# Binder design against bacterial isochorismatase domain-containing protein 1

Target sequence: MIGRDTTTLVVVDVQEGFRSYDTFDEVARQCGRLVEGARILEVPAIATEQYPKGLKHTAPEVGLDGEPVVEKTVFSAVRADGFDVTTPQALVCGIEAHVCVAQTVLDLLDRGVEVQVAVDATGSRHAVDKEVGLRRLERAGATLTTVEAALLELCERAGTPEFKAVQKVIL

Starting binder: DFDDFLEIAADYEQLLDENGDDVDETFAEYYVRKVRAGRGSRRARALLESGDANALAAAAAYLYMILRALGYDFHHHHHHHHHH

Here is the predicted structure of the unmutated complex.
Amino acid sequence: MIGRDTTTLVVVDVQEGFRSYDTFDEVARQCGRLVEGARILEVPAIATEQYPKGLKHTAPEVGLDGEPVVEKTVFSAVRADGFDVTTPQALVCGIEAHVCVAQTVLDLLDRGVEVQVAVDATGSRHAVDKEVGLRRLERAGATLTTVEAALLELCERAGTPEFKAVQKVIL
Amino acid sequence: DFDDFLEIAADYEQLLDENGDDVDETFAEYYVRKVRAGRGSRRARALLESGDANALAAAAAYLYMILRALGYDFHHHHHHHHHH
């Protein structure tokens, strides 16, 4: 299980340049739920942007507000200058499930990081690429989860102020 | 087909070089606008005429991201295909 003190949220390339993807609006909204939930729970988050000069910046639905953003021109975030995950666990979301997300997850696993992927907060241009990409990651040792399952797992307990705040994000 | 995409991408990269942060259009938005204006391949224009503009934009965004990540030099292609 992932824990509040041991996890980094990684938001991969949820940029305006991909807005035309059929699932983009939903993926961006779900990533925004993760970012807001992580902020409430004091879970560190980091975002990446692929070549933002041309693909532009992280969509406003993601709701970044001071979280670090790493610009990259490589597929794997792990290979990008300035990207660093120092926690033993990572929760990963973003675009594309079978490209930048997949290569980031595989590189994190190779570094001994325990990885969960929020499947409802990931996307690809084609559904088959997402489906096969996520299956590959699960077989490689990542845990597939959802936004709600991940946030409740990080929250740990009902009846706390942070649970009440997270409940509003989930609903 | 592919050469038309690369010419439009090269023009966009030059626009970025000249104007920087003042370029508000994403590549996908720019590409669709240029195809609507009569540039691009017959297939690209057919996608617009059939109402598949989002499919065209999504394919353009994907290919642009892939080529940039692999280090493609759009400026070299632009010069090579300029009209002589």

All structures and binding effects here are model predictions, and experiments might show something different.

## 1. Binder positions 25 and 57

The change p.Glu25Pro/p.Ala57Val is strongly disfavored by the calculation. Binder Glu25 and Ala57 only graze target Lys56 and Ser20, respectively, yet the variant cannot be placed reliably. Proline may constrain the loop, or branched valine may suit the helix poorly.

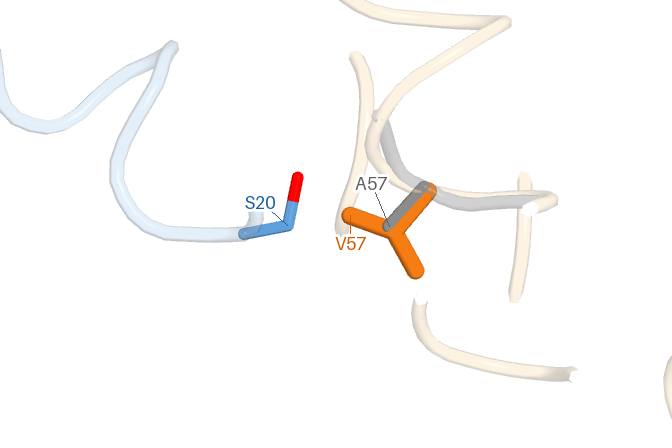
Binder p.Ala57Val beside target Ser20, with the old side chain gray, the new one orange and the target blue. In every panel, a dashed line is a polar contact in that particular model; the text counts only contacts that most of the models share.

## 2. Binder positions 25 and 27

With p.Glu25Ile/p.Phe27Asn, predicted binding is much weaker, and no dependable pose emerges. Binder Phe27 hydrogen-bonds to target Gly54 backbone to backbone. Asparagine could make that bond too, so any harm from losing the ring is probably indirect.

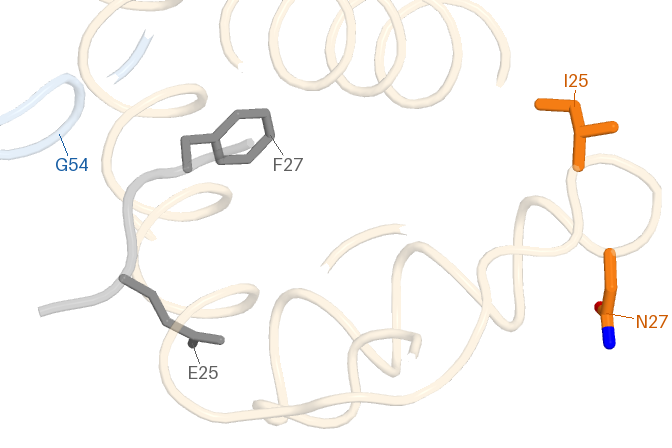
Binder p.Glu25Ile/p.Phe27Asn near target Gly54, overlaid on the earlier pose.

## 3. Binder positions 25 and 64

The modelled interface deteriorates sharply with p.Glu25Lys/p.Tyr64Phe, leaving the binder's placement uncertain. Binder Tyr64 rests against target Tyr51, Gly54 and Leu55, and phenylalanine removes only its hydroxyl. Lys25 could be repelled by target Lys56. Every Glu25 replacement fares badly, though none is tested alone.

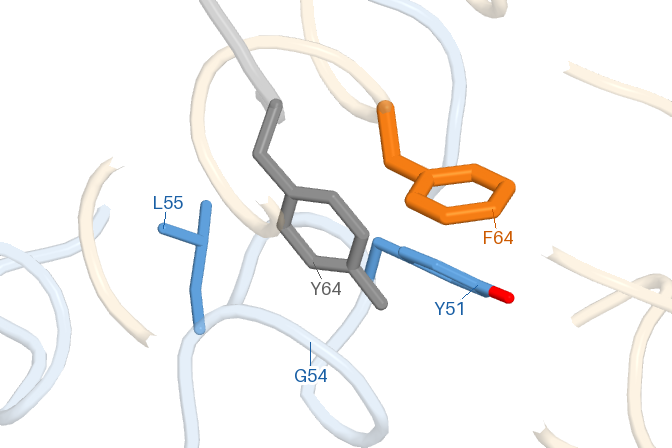
Binder p.Tyr64Phe with target Tyr51, Gly54 and Leu55.

## 4. Binder positions 16 and 26

The pair p.Leu16Glu/p.Thr26Gln is predicted to impair binding severely. Originally, binder Leu16 lies against target Lys53, and binder Thr26 against target Glu16, Gly17 and Lys56. The variant has no trustworthy pose, perhaps because glutamate sacrifices nonpolar packing or glutamine crowds the loop.

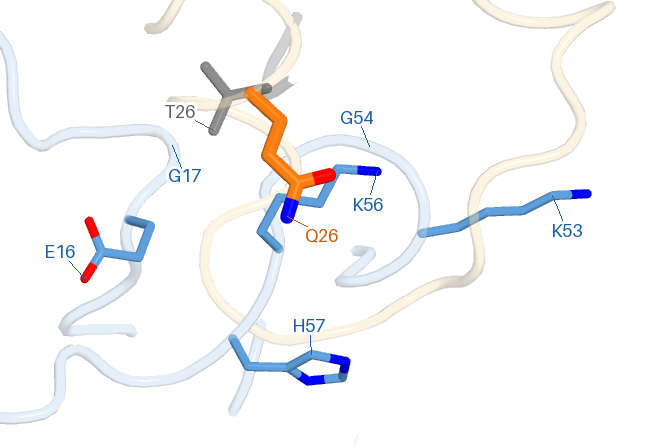
Binder p.Thr26Gln, overlaid on the earlier pose, near target Glu16, Gly17 and Lys56.

## 5. Binder positions 69 and 70

The change p.Ala69Phe/p.Leu70Gly is computed to be unfavorable. Binder Phe69 reaches beyond target Phe75 to Gln50, Tyr51 and Thr73. However, Gly70 gives up leucine's contact with Phe75, and binder Met65 and Ile66 lose that ring too. The lost hydrophobic packing plausibly outweighs the added reach.

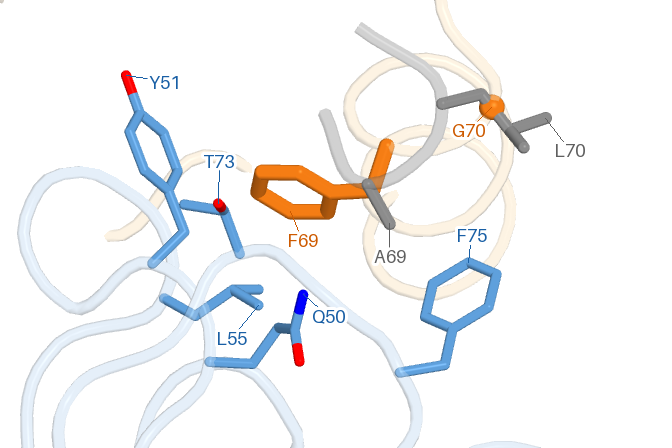
Binder p.Ala69Phe/p.Leu70Gly with target Gln50, Tyr51, Thr73 and Phe75.

## 6. Binder positions 58 and 65

Predicted binding is far weaker with p.Ala58Met/p.Met65Tyr. Binder Ala58 sits against target Ser20, Tyr21 and Arg125, its backbone bonded to Ser20, while binder Met65 touches target Phe18, Leu55 and Phe75. No reliable pose remains; a rigid ring may fit this hydrophobic patch less well than flexible methionine.

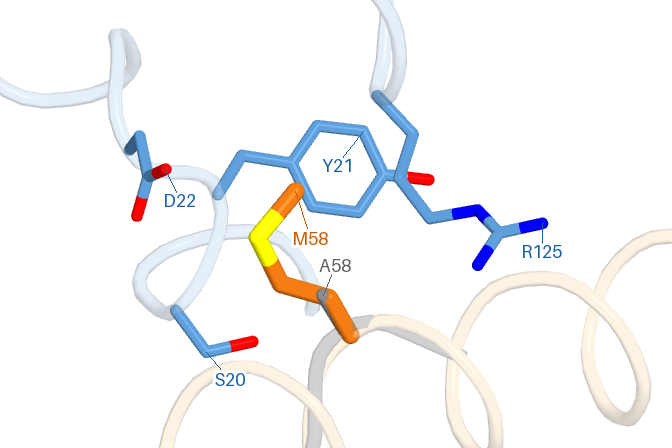
Binder p.Ala58Met, overlaid on the earlier pose, near target Ser20, Tyr21 and Arg125.

## 7. Binder positions 13 and 68

The calculation heavily disfavors p.Glu13Leu/p.Arg68Ser and cannot settle on a pose. Both original binder residues touch target Tyr51, Glu13 also through a hydrogen bond. Leucine's side chain cannot form that bond and serine offers little packing surface, so Tyr51 may lose support from both.

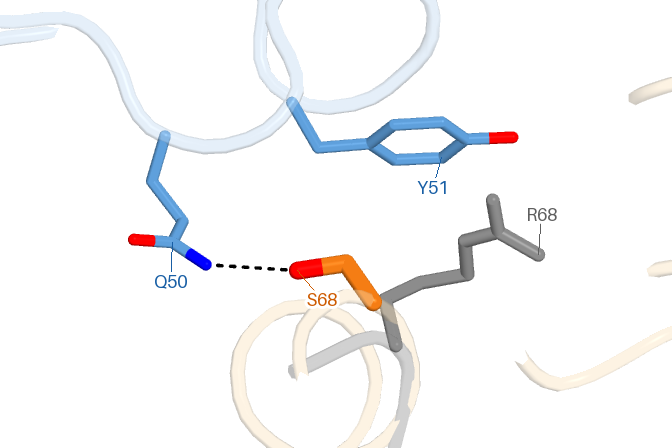
Binder p.Arg68Ser beside target Gln50 and Tyr51.

## 8. Binder positions 17 and 58

With p.Asp17Gln/p.Ala58Val, the modelled interface deteriorates greatly and the pose becomes uncertain. Binder Asp17 has no lasting target contact to lose. Valine might disturb the fit of binder position 58 against target Ser20, but the contacts do not establish a cause.

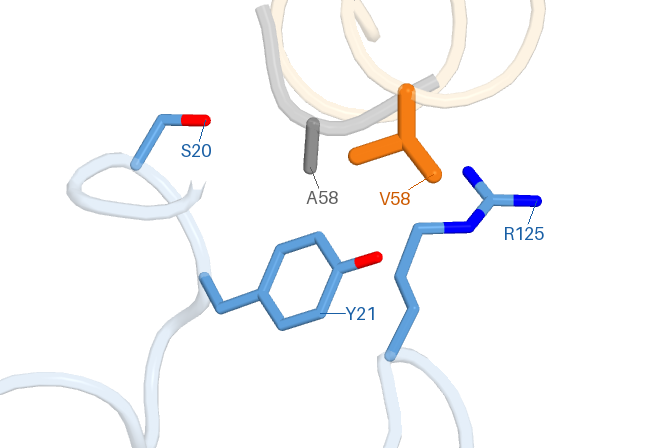
Binder p.Ala58Val with target Ser20, Tyr21 and Arg125.

## 9. Binder positions 26 and 59

The modelled interface improves with p.Thr26Ser/p.Ala59Asp. Binder Asp59 forms a salt bridge with target Arg125, which alanine only brushed, and binder Ala61 gains contact with target Phe18. Ser26 touches the target more lightly than threonine, so the charge pairing is the likelier benefit. Both changes carry forward.

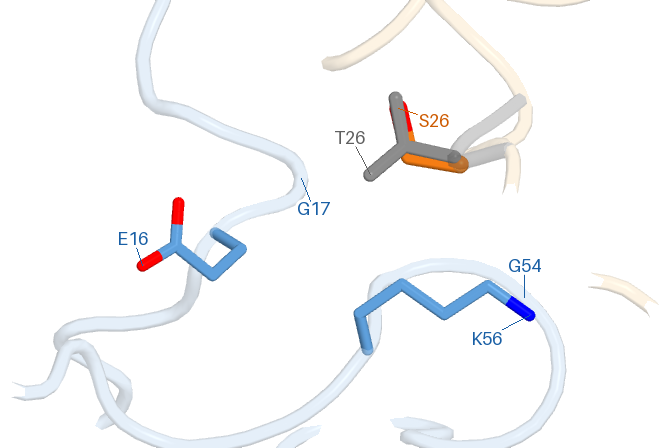
Binder p.Thr26Ser near target Glu16, Gly17, Gly54 and Lys56.

## 10. Binder positions 58 and 61

Against the new best design so far, p.Ala58Leu/p.Ala61Lys is computed to be highly unfavorable, with no credible pose. The binder's two alanines sit against target Tyr21 and Phe18, respectively. Leucine may crowd its site, or lysine may force a charge against an aromatic surface.

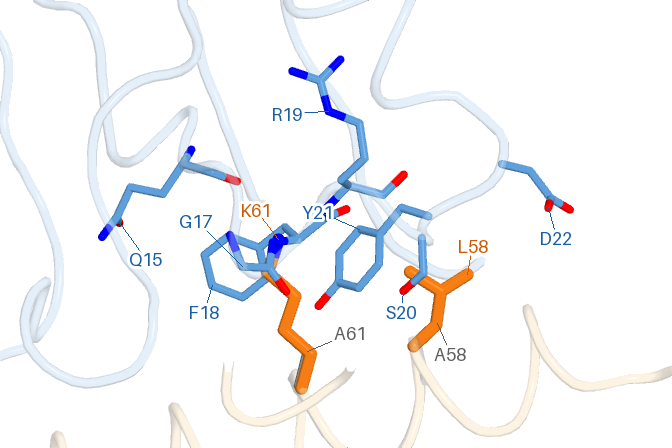
Binder p.Ala58Leu/p.Ala61Lys, overlaid on the earlier pose, near target Phe18, Ser20 and Tyr21.

## 11. Binder positions 12 and 68

The change p.Tyr12Glu/p.Arg68Tyr is predicted to impair binding greatly, and the binder's position becomes unreliable. Binder Tyr12 covers target Gly54 and hydrogen-bonds to its backbone, a combination that shorter, charged glutamate is unlikely to reproduce. Tyr68 could also fit poorly beside target Tyr51.

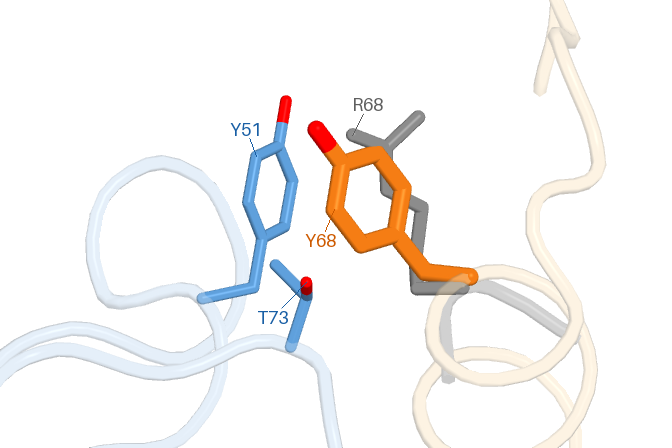
Binder p.Arg68Tyr beside target Tyr51 and Thr73.

## 12. Binder positions 58 and 68

Predicted binding is essentially unchanged with p.Ala58Ile/p.Arg68Leu, which is not kept. Binder Ile58 contacts target Ser20, Tyr21 and Arg125 without alanine's backbone bond, and Leu68 still meets target Tyr51. Binder Asn54 gains a bond to Ser20, binder Ala69 reaches target Val74, and binder Met65 loses target Phe75. Bulk at position 58 therefore cannot alone explain the earlier setbacks.

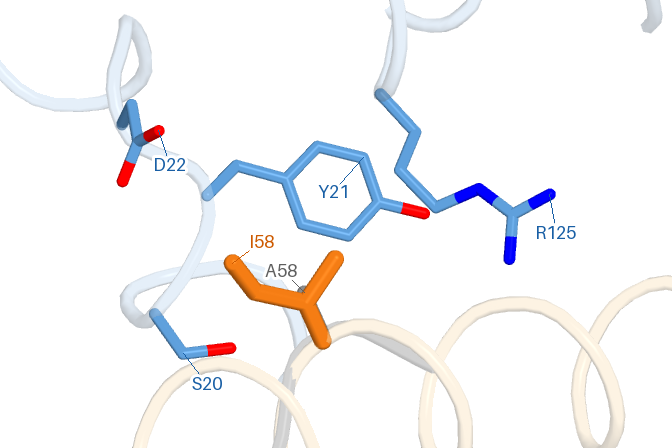
Binder p.Ala58Ile with target Ser20, Tyr21 and Arg125.

## 13. Binder positions 52 and 69

The calculation favors p.Asp52Asn/p.Ala69Gly, and both changes are kept. Binder position 52 makes no persistent target contact either way, and Gly69 merely skims target Gln50, Thr73 and Phe75. Binder Tyr62 now reaches target His98, and binder Ile66 reaches target Val99. Removing a methyl group may let the helix settle closer, though the lost charge could also matter.

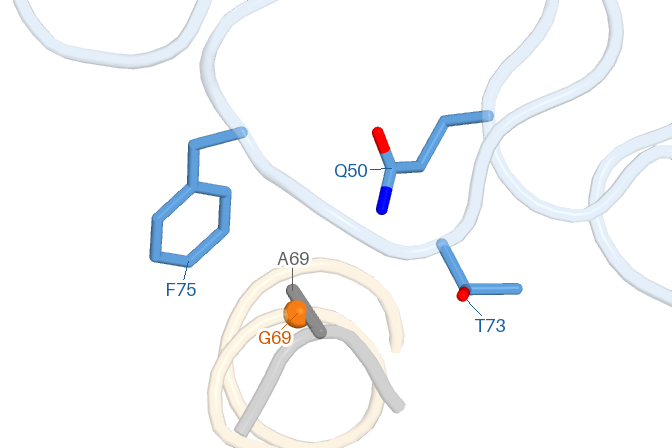
Binder p.Ala69Gly near target Gln50, Thr73 and Phe75.

## 14. Binder positions 54 and 66

With p.Asn54Gln/p.Ile66Trp, predicted binding is much weaker than for the best design so far. Yet binder Gln54 adds hydrogen bonds to target Asp22 and the Ser20 backbone, and binder Asp17 pairs with target Lys53. Trp66 keeps target Phe75 and Val99, while binder Met65 trades Phe75 for Val99. Tryptophan may distort the packing, but the contacts hardly explain so large a loss.

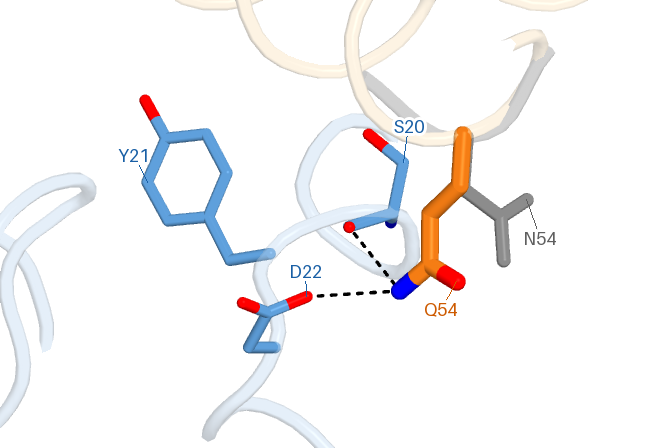
Binder p.Asn54Gln with target Ser20, Tyr21 and Asp22.

## 15. Binder positions 62 and 68

The modelled interface is about as good with p.Tyr62Asp/p.Arg68Gln, and the pair is set aside. Binder Asp62 loses tyrosine's hydrogen bond to target His98 and brings negative charge near target Glu96. Binder Gln68 retains target Tyr51 and adds bonds to Gln50 and the Thr73 backbone, possibly offsetting that cost.

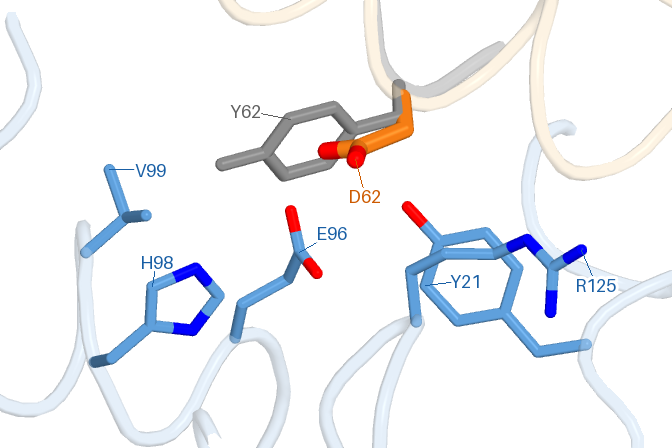
Binder p.Tyr62Asp near target Glu96, His98 and Arg125.

## 16. Binder positions 54 and 68

The change p.Asn54Arg/p.Arg68Ile is predicted to improve binding. Where binder Asn54 just grazed target Ser20, arginine hydrogen-bonds to the backbone of Arg19, Ser20 and Tyr21 and forms a salt bridge with Asp22. Its length and positive charge appear to suit this loop. Binder Ile68 keeps target Tyr51 and adds Thr73. Either may contribute, and both carry forward.

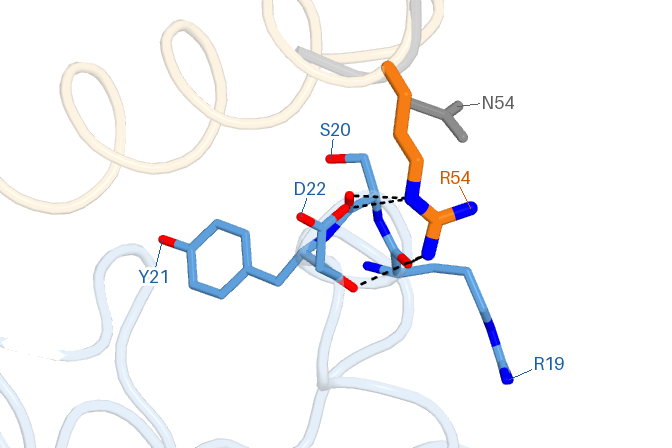
Binder p.Asn54Arg with target Arg19, Ser20, Tyr21 and Asp22.

## 17. Binder positions 27 and 64

Relative to the updated best design so far, p.Phe27Tyr/p.Tyr64His is computed to be unfavorable. Binder Tyr27 preserves the backbone bond to target Gly54, and binder Ser26 gains packing against target Lys56. However, His64 loses target Leu55, and binder Tyr62 loses its packing with target His98. The smaller, more polar histidine may cover this patch less well.

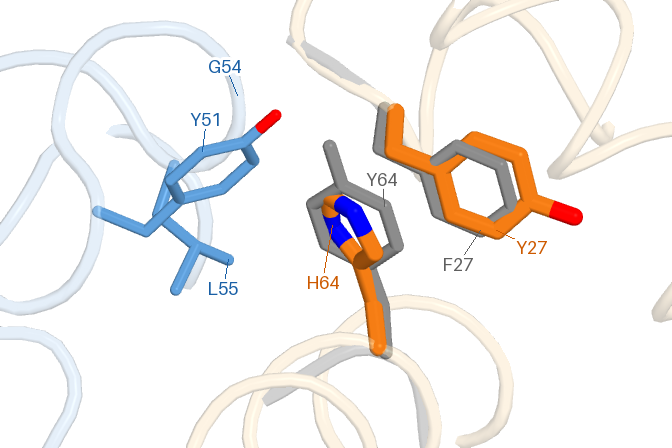
Binder p.Tyr64His/p.Phe27Tyr with target Tyr51, Gly54 and Leu55.

## 18. Binder positions 27 and 62

With p.Phe27Trp/p.Tyr62Lys, predicted binding stays about the same, and the changes are not adopted. Binder Trp27 keeps the bond to target Gly54, and binder Ser26 settles against target Lys56. Lys62 retains target Arg125 but not Glu96 or His98, and binder Ile66 loses target Phe75 and Val99. The contacts leave unclear why these losses cost so little.

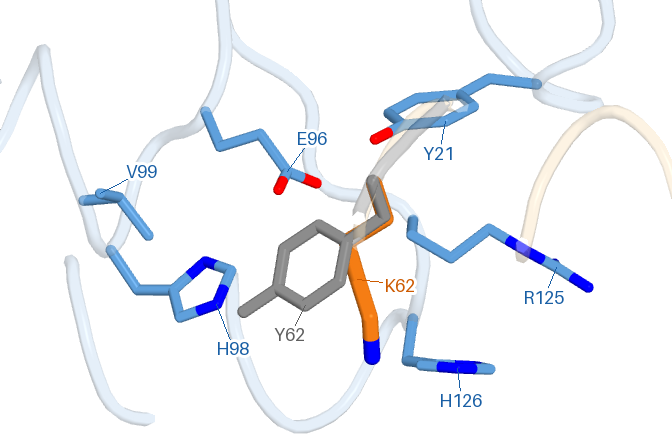
Binder p.Tyr62Lys near target Glu96, His98 and Arg125.

## What the predictions favor for this target

The best design overall comes from trial 16 and carries p.Thr26Ser/p.Asp52Asn/p.Asn54Arg/p.Ala59Asp/p.Arg68Ile/p.Ala69Gly. Its interface is modelled with confidence, and its predicted binding is far stronger than the starting binder's.

Final binder: DFDDFLEIAADYEQLLDENGDDVDESFAEYYVRKVRAGRGSRRARALLESGNARALAADAAYLYMILIGLGYDFHHHHHHHHHH

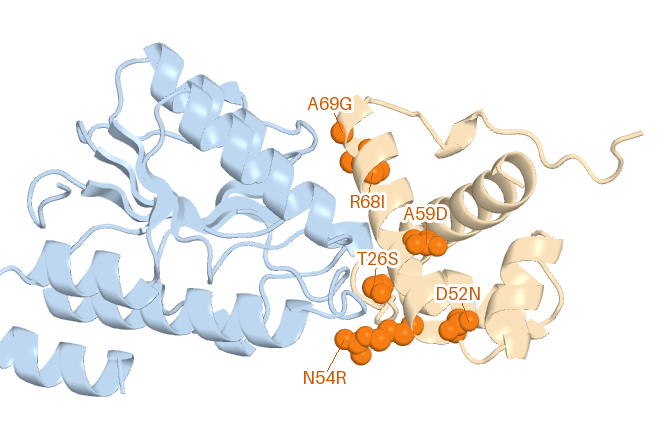
The final complex, with the target pale blue, the binder pale orange and side chains that differ from the start as orange spheres.

The predictions favor a hydrophobic helix face, with binder Ala61, Met65, Ile66 and Leu70 covering target Phe18, Leu55, Phe75 and Val99. Complementary charges accompany it: binder Arg54 for target Asp22 and the neighboring backbone, and binder Asp59 for target Arg125. Around target Tyr51 and Gly54, they favor keeping the binder's aromatic Tyr12 and Tyr64, hydrogen-bonding Glu13 and the backbone bond from position 27. Binder Leu16 supplies nonpolar contact with target Lys53.

Small residues at binder positions 58 and 69 appear suitable, although isoleucine is tolerated at 58. Positions 62 and 68 accept varied side chains, with tyrosine and isoleucine in the best design. Variants that replace binder Glu25, put bulky rings at 65, 66 or 69, place lysine at 61 or strip the side chain from 70 are computed to be unfavorable. Because every change comes paired with another, these single-position preferences remain inferences.